# Reading a nanobody interface with a UPF0235 protein

The target is UPF0235 protein COA65_09540 from Alphaproteobacteria, or possibly one domain of it: MAKGHPFSERAGVTGVTYVAVHVTPKASRTRIEGLRTDAKGETALKIAVTAAPDQGKANAAMCRLLAREWGLAKRQITIVQGAKARRKLLRLSDNRNALAQRLEAWLKTHHG

The binder is a nanobody (VHH) with this starting sequence: EVQLVESGGGLVQAGGSLRLSCVASGITSSLFIMAWYRQPPGNERDWVATIVVGRTVYADSVKGRFTVSRDNAKNTLYLQMNSLEPEDTATYYCWDQFRRIWGQGTLVTVSS

Modelled complex:
């Protein structure tokens, strides 16, 4: 087991960002509710969607919301972990190489 | 290529203080969601603190003793550790959540 060196083949790729999310289906409104840091130190974006808890429907609604919010095409958002769970990891790609800065600015206006 | 490099580790007596640095290279944007973790010898990696926008969240075991700060102009994250105890002995890692990359670690040894 490699101590002190996490496996990071996805590290350093320009235009790729990972975002942890926590999705609540069947909410009264579709919206972004804020950020929460868990006991393991990971910060997740809390998202509510009106779509049913069918994992495909709630996932599609989440991706539409985030694509619109961040100015991304839906194909630029991939669920890489937790597709069938409320807690998910998303991979975002943007070949224009400004994605991290846009997300930073966005977070400042929503949690700053 | 994006890399995180920790420094500032070493041997310190219990009750002492130490300041760690984590310098990011190859990044064109701010260090926005960053964390410190530590791995005590023979144990799993534990969360220490996360900085998100203008907020810092600490694990209970380090509250009041450790402080995270950052210098965005230098792309550097700091961990000020005070009132060190032998159980703080660990390899300390910084983590960039958006890019999901880890540093290589810096060893802190606290002697009694």
């Amino acid at each position: 087991m490699a101590k002190g060196h996490p496996f990071s083949e996805r590290a350093g790729v320009t235009g790729v960002t990972y975002v942890a999310v926590h999705v609540t289906p069947k909410a009264s409104r579709t919206r972004i509710e804020g950020l929460r840091t868990d006991a393991k130190g990971e910060t997740a974006l809390k998202i509510a969607v009106t779509a049913a808890p069918d994992q495909g429907k709630a996932n599609a609604a989440m991706c539409r919301l985030l694509a619109r919010e961040w100015g991304l095409a839906k194909r630029q958002i991939t669920i890489v972990q937790g597709a069938k769970a409320r807690r998910k990891l998303l991979r975002l790609s943007d070949n224009r190489n400004a994605l991290a800065q846009r997300l930073e600015a966005w977070l400042k206006t929503h949690h700053g | 290529e994006v890399q995180l490099v920790e420094s500032g580790g070493g041997l310190v007596q219990a009750g002492g203080s130490l300041r760690l640095s984590c310098v990011a290279s190859g990044i064109t944007s701010s260090l926005f969601i960053m964390a410190w973790y530590r791995q005590p010898p023979g144990n799993e990696r534990d969360w220490v603190a996360t900085i998100v926008v203008g907020r810092t969240v600490y694990a209970d075991s380090v509250k009041g003793r450790f402080t995270v700060s950052r210098d965005n102009a230098k792309n550097t994250l700091y961990l000020q550790m005070n009132s060190l105890e032998p159980e703080d002995t660990a390899t300390y890692y910084c983590w960039d959540q958006f890019r999901r990359i880890w540093g290589q670690g810096t060893l802190v040894t606290v002697s009694s």

The target site combines a helix face (Ala100 to Lys108), strand residues including Thr17, Tyr18, Glu42 and Thr43, and nearby loops. Numbering is sequential along each chain and follows no antibody scheme.

All structures here are computer models, and all binding effects are predicted from them rather than measured. Each variant mutates the parent sequence, the best nanobody at that point, and is compared with it.

## CDR3 position 97 and the CDR1 edge

The first variant is Q97V. In CDR3, Gln97 rests against target Thr43 and hydrogen-bonds to its backbone. The mutation is predicted to be highly damaging, and the complex cannot be modelled reliably. Valine is shorter and has no polar group, so the lost hydrogen bond is a likely cause.

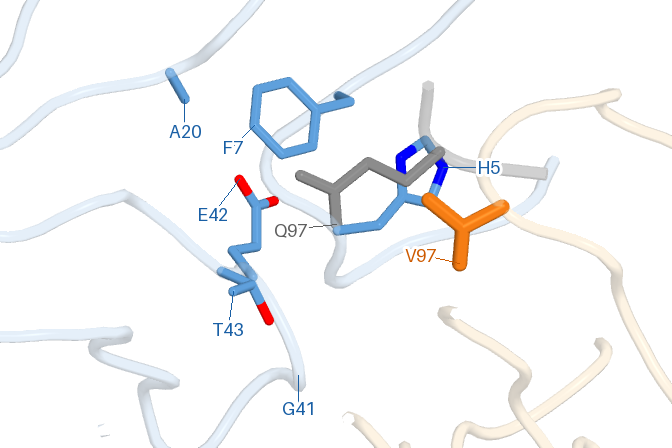
Q97V near target Glu42 and Thr43, with the old side chain gray, the new one orange and target residues blue. Here and below, any dashes link polar atoms that lie close in one sampled model; some don't hold up in repeat predictions, and the text doesn't count them.

S29N+V57Y+Q97S alters the same glutamine, along with CDR1 Ser29, which contacts target Gln101, and CDR2 Val57, which grazes target Thr37. Predicted binding is greatly reduced, with no trustworthy pose. Serine may be too short at 97, but the three effects cannot be separated.

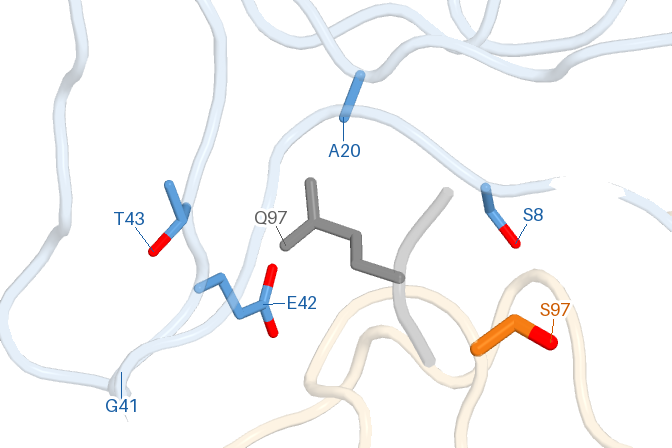
Q97S near target Gly41, Glu42 and Thr43.

Q97I sets a larger hydrophobic residue than valine in place of the glutamine bonded to target Thr43. This variant is predicted to bind far worse, and its placement is uncertain. Extra nonpolar bulk apparently cannot replace the amide.

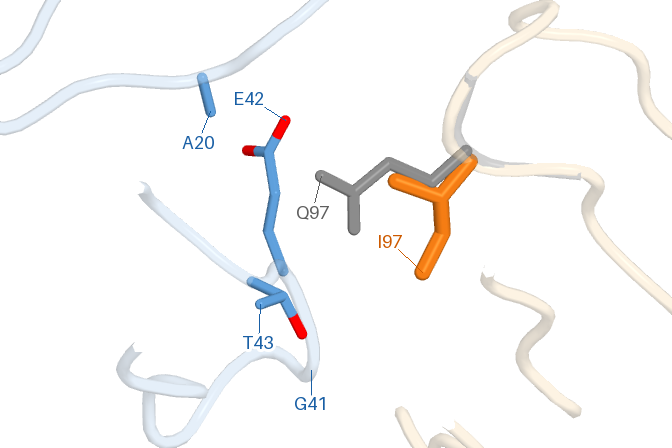
Q97I overlaid on the parent's pose, near target Glu42 and Thr43.

In T28I+S30N+R99P, Ser30 is the residue with a definite contact, a hydrogen bond to target Glu104. Thr28 only brushes target Gln101, and Arg99 brushes target Arg10, Ala11, Tyr18 and Ala100. The combination is predicted to be severely damaging and yields no dependable complex. Proline could distort CDR3, although either CDR1 mutation may contribute.

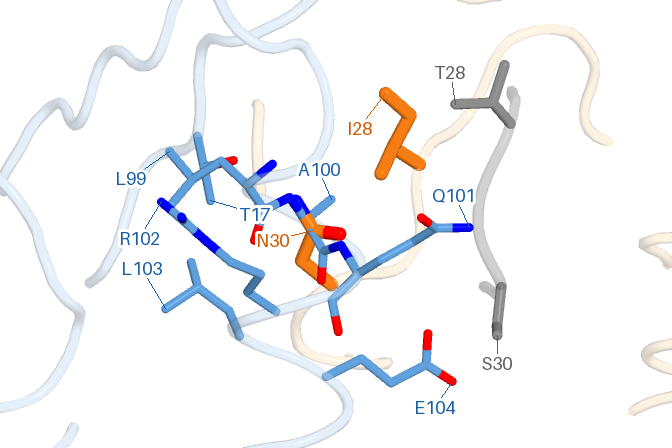
S30N and T28I overlaid on the parent's pose, near target Ala100, Gln101 and Glu104.

## Where CDR3 meets the strands and helix

R100W replaces a CDR3 arginine that lies on target Tyr18 and Leu89 and forms a salt bridge with target Glu42, close to the like-charged target Arg10. The mutation is predicted to be advantageous, and the variant becomes the parent sequence. Trp100 keeps the Tyr18 and Leu89 contacts, while binder Val53 gains one with target Gly112. A broad neutral ring probably suits this patch and relieves repulsion, outweighing the lost salt bridge.

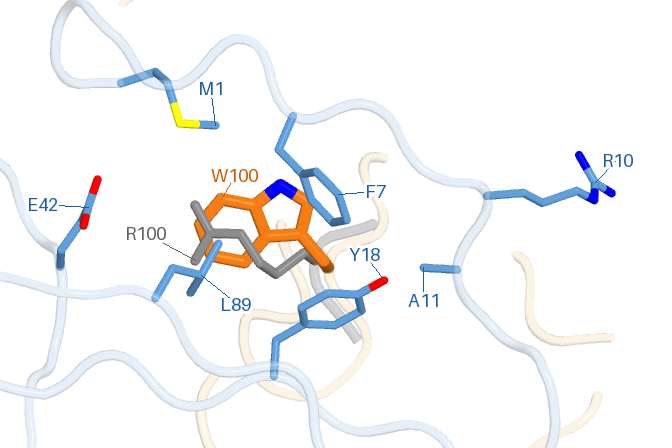
R100W among target Arg10, Tyr18, Glu42 and Leu89.

Next comes S29M+S30G+F98L. Ser29 contacts target Gln101, and Ser30 hydrogen-bonds to target Glu104. Phe98 covers target Thr17, Ala100, Leu103 and Leu107 and forms a backbone-to-backbone hydrogen bond with target Tyr18. Predicted binding is improved, so all three mutations enter the parent sequence. Met29 still meets Gln101, while Gly30 hardly reaches Glu104. Leu98 lies against Thr17 and Glu104 and retains the backbone bond. The loops may fit the helix better, but no single mutation can take the credit.

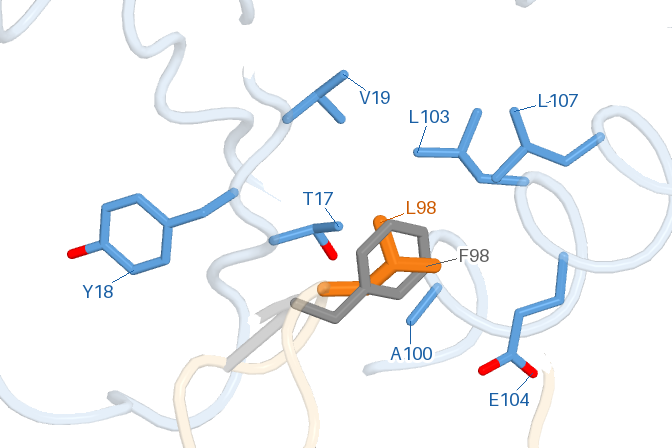
F98L beside target Thr17, Tyr18, Glu104 and Leu107.

## CDR2 position 57 and the length of CDR3

V57K changes a CDR2 valine that makes no consistent target contact. The variant is predicted to bind much more weakly, and no reliable pose emerges. The contacts do not explain this result.

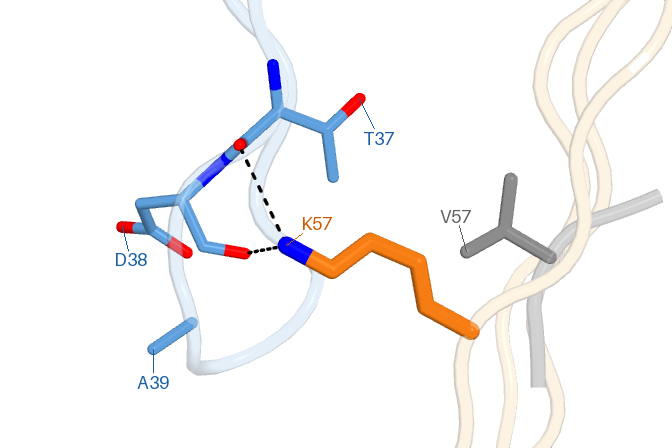
V57K near target Thr37, Asp38 and Ala39.

R99G removes a CDR3 side chain that, in the current parent, touches target Ala100 and forms a salt bridge with target Glu104. Predicted binding is sharply reduced, and the model cannot place the nanobody with confidence. Glycine gives up both interactions and may also leave the loop too flexible.

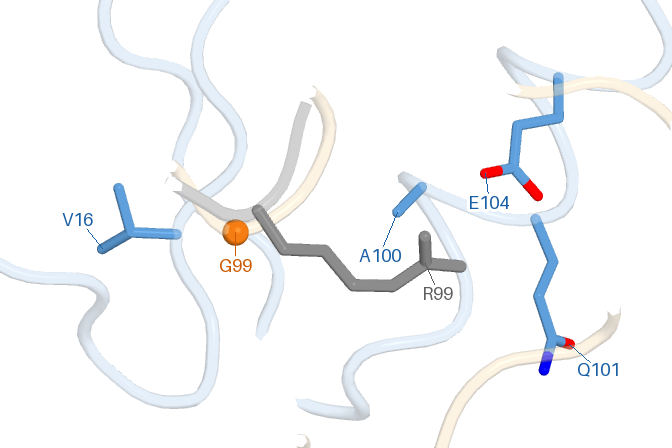
R99G overlaid on the parent's pose, near target Ala100 and Glu104.

At the base of CDR3, W95R replaces a tryptophan lying against target Glu42. It is predicted to be highly damaging. Arg95 does form a salt bridge with Glu42, but binder Arg45 loses its contact with target Phe7. Binder Trp100 also loses its packing against target Arg10 and a backbone hydrogen bond to target Gly12, both present in the parent. The tryptophan at 95 may support the surrounding interface in a way one charge pair cannot.

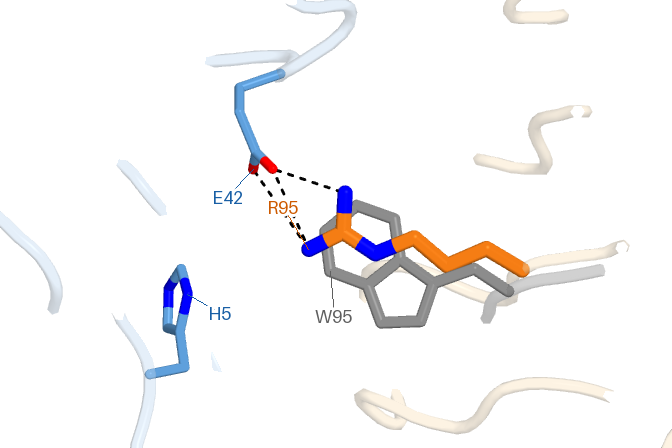
W95R near target His5 and Glu42.

Q97N shortens the side chain bonded to target Thr43 by one carbon while keeping its amide. The variant is predicted to bind far worse and has no convincing pose. Having the same polar group seems insufficient without glutamine's reach.

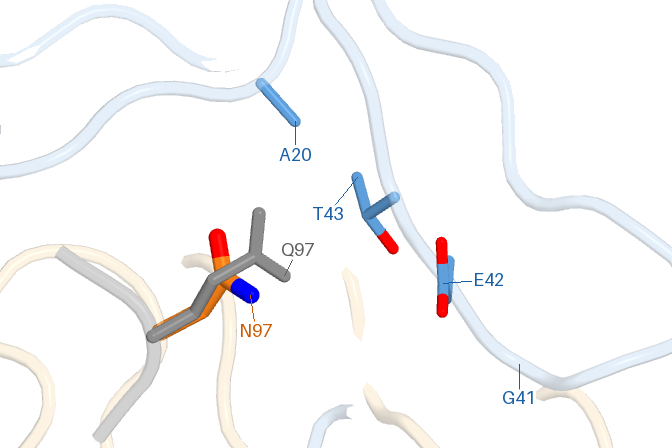
Q97N near target Gly41, Glu42 and Thr43.

## CDR1, CDR2 and CDR3 together

G30S+W95R+L98Y changes Gly30, which skims target Glu104, Trp95, which rests on target Glu42, and Leu98, which contacts target Thr17, Tyr18 and Glu104. Predicted binding is greatly reduced, and the pose is unresolved. W95R alone was enough for a large predicted loss, so little can be learned about the other two mutations.

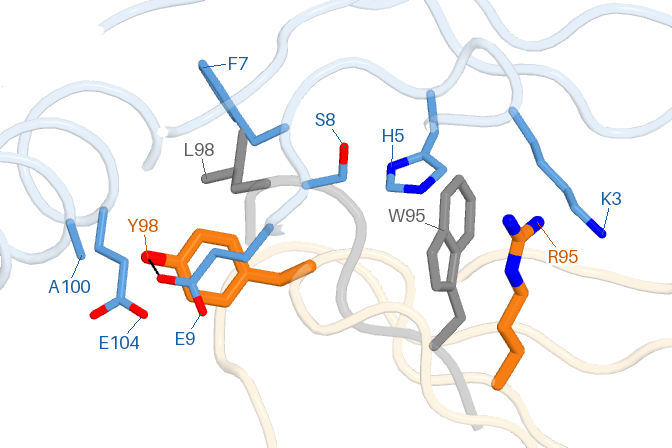
L98Y and W95R, with target His5, Phe7, Ala100 and Glu104.

G30Y+L98E+W100F alters the same Gly30 and Leu98, plus Trp100, which contacts target Arg10, Gly12, Tyr18 and Leu89. Together they are predicted to be severely damaging, with no credible complex. Glu98 could be repelled by target Glu104, Tyr30 could crowd the helix, and Phe100 offers a smaller ring. None of these explanations is tested alone.

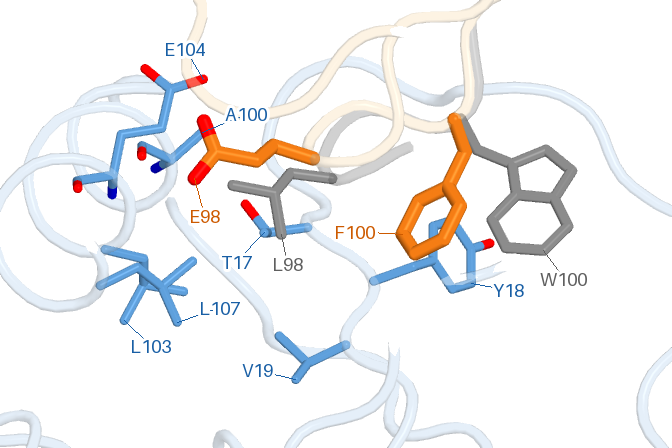
W100F and L98E overlaid on the parent's pose, with target Thr17, Tyr18, Glu104 and Leu107.

I27L+I33L+R99K makes three conservative substitutions. In CDR1, Ile27 has no regular target contact and Ile33 touches target Thr43, while CDR3 Arg99 engages target Ala100 and Glu104. This variant is predicted to bind much more weakly. Leu27 stays clear of the target and Leu33 keeps Thr43, but Lys99 only grazes target Gly12 and Ala100 and makes no salt bridge. Binder Trp100 loses its bond to Gly12. A shift in CDR3 is plausible, though the leucines may share responsibility.

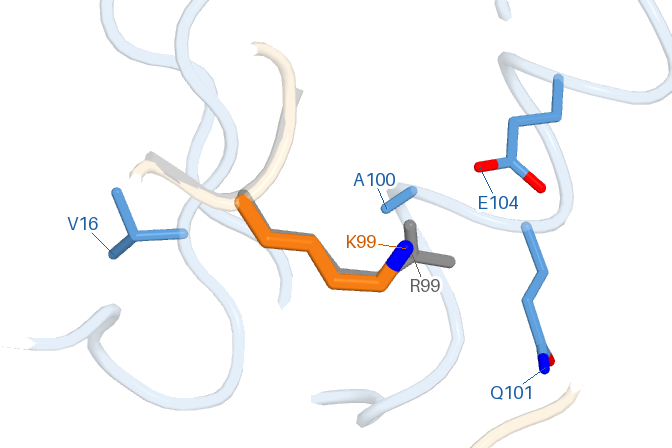
R99K near target Ala100, Gln101 and Glu104.

T28D+T50G+I101T spans all three loops. Thr28 now hydrogen-bonds to target Gln101, Thr50 touches target Thr37 and bonds to the backbone of target Gly41, and Ile101 brushes target Gly12. Predicted binding is heavily reduced, and the model gives no secure arrangement. Losing either threonine's hydrogen bond could contribute.

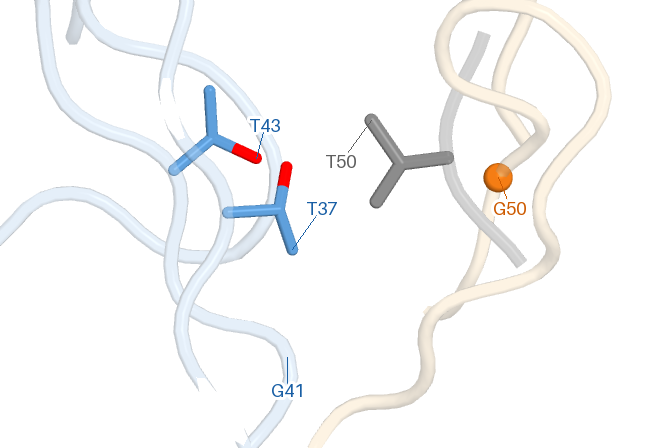
T50G near target Thr37, Gly41 and Thr43.

## Contacts around the rim of the site

W100R restores the original arginine where tryptophan meets target Arg10, Gly12, Tyr18 and Leu89. The reversion is predicted to bind worse. Arg100 keeps Tyr18 and Leu89 and regains its salt bridge with target Glu42, but the Arg10 and Gly12 contacts disappear, as does binder Arg99's salt bridge with target Glu104. The neutral ring thus appears preferable in both sequence backgrounds.

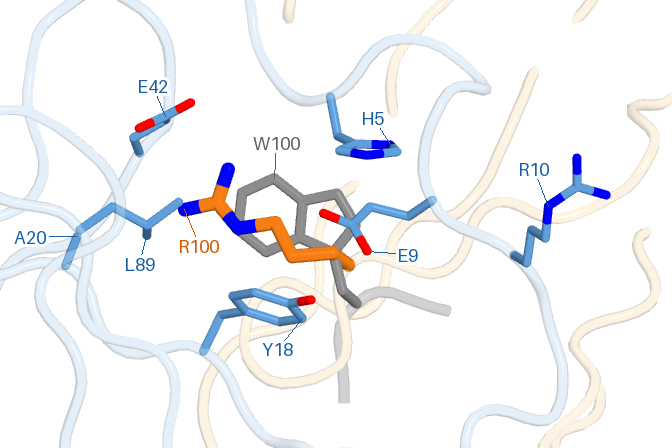
W100R among target Arg10, Tyr18, Glu42 and Leu89.

T28I, now on its own, replaces the CDR1 threonine bonded to target Gln101. It is predicted to be strongly damaging. Ile28 makes no lasting target contact, and packing against target Glu42 passes from binder Trp95 to binder Gln97. The hydroxyl may help set the nanobody's position, so that its loss is felt across the interface.

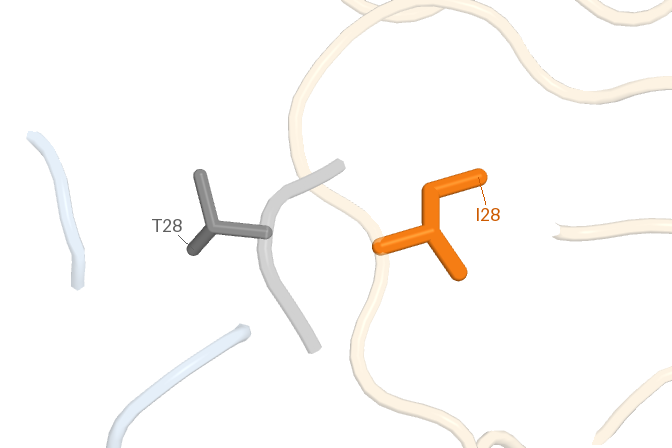
T28I with the parent laid onto the variant's pose, where no target residue is close enough to be drawn.

Q97S, also alone, puts a small hydroxyl side chain where glutamine bonds to target Thr43. Predicted binding is far weaker, and no pose can be trusted. With the valine, isoleucine and asparagine results, this suggests a need for both length and hydrogen bonding.

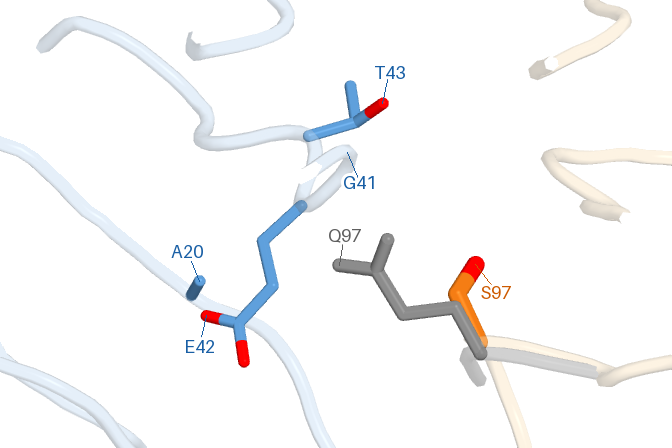
Q97S overlaid on the parent's pose, near target Glu42 and Thr43.

V53Q changes a CDR2 valine that sits against target Lys108 and His111, at the end of the helix. The variant is predicted to bind more weakly. Gln53 makes only glancing contact with target Leu107 and His111. A compact nonpolar side chain probably fits here better than a flexible polar one.

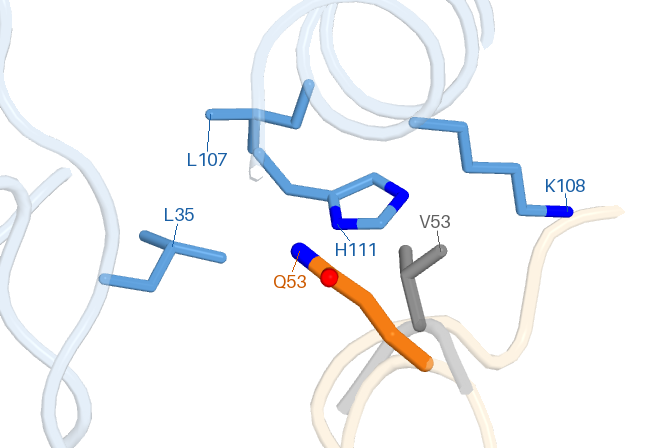
V53Q near target Leu107, Lys108 and His111.

F32L replaces a CDR1 phenylalanine resting on target Glu104 and Lys108. The variant is predicted to bind more tightly and becomes the parent sequence. Leu32 contacts target Glu104 and Leu107, binder Met29 gains target Ala100 and Glu104, and the backbone of binder Gly30 hydrogen-bonds to Glu104. The smaller side chain may let CDR1 settle closer to the helix. Binder Arg99 loses its Ala100 contact and its salt bridge, so that bridge alone is unlikely to account for the earlier results at 99.

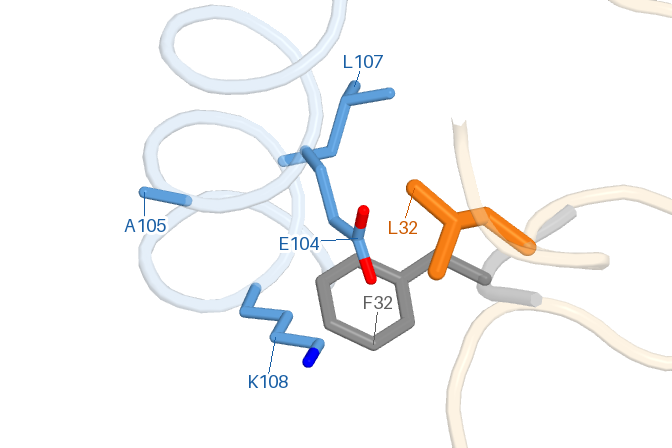
F32L beside target Glu104, Leu107 and Lys108.

## What the target wants from a binder

The best design carries S29M+S30G+F32L+F98L+R100W: EVQLVESGGGLVQAGGSLRLSCVASGITMGLLIMAWYRQPPGNERDWVATIVVGRTVYADSVKGRFTVSRDNAKNTLYLQMNSLEPEDTATYYCWDQLRWIWGQGTLVTVSS

Its interface is modelled with confidence, and it is predicted to bind far better than the starting nanobody.

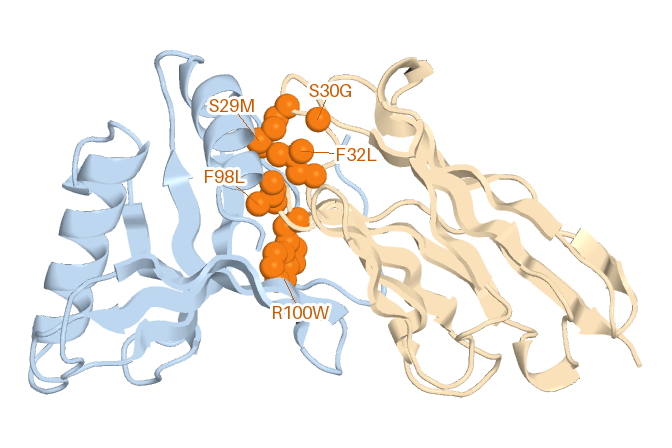
The final complex, with the target pale blue, the nanobody pale orange and side chains that differ from the start as orange spheres.

On the target strands, the predictions favor glutamine at binder position 97, reaching the backbone of target Thr43, and tryptophan at 100, spread over target Arg10, Tyr18 and Leu89. Between them, binder Leu98 pairs its backbone with target Tyr18. Binder Tyr37, Trp47 and Thr50 hold the target segment from Thr37 to Gly41, although none was varied alone.

Against the helix, the predictions favor nonpolar, non-aromatic side chains: leucine at binder position 32 and valine at 53. Met29, Gly30 and Leu98 fit this picture but are supported only as a set.

The predictions argue against shortening Gln97 or making it hydrophobic, and against trading the tryptophan at 95 or 100 for arginine to gain a salt bridge. They also favor keeping binder Thr28, Val57, Trp95 and Arg99. None is among the main contacts in the final model, yet a single mutation at each greatly reduced predicted binding.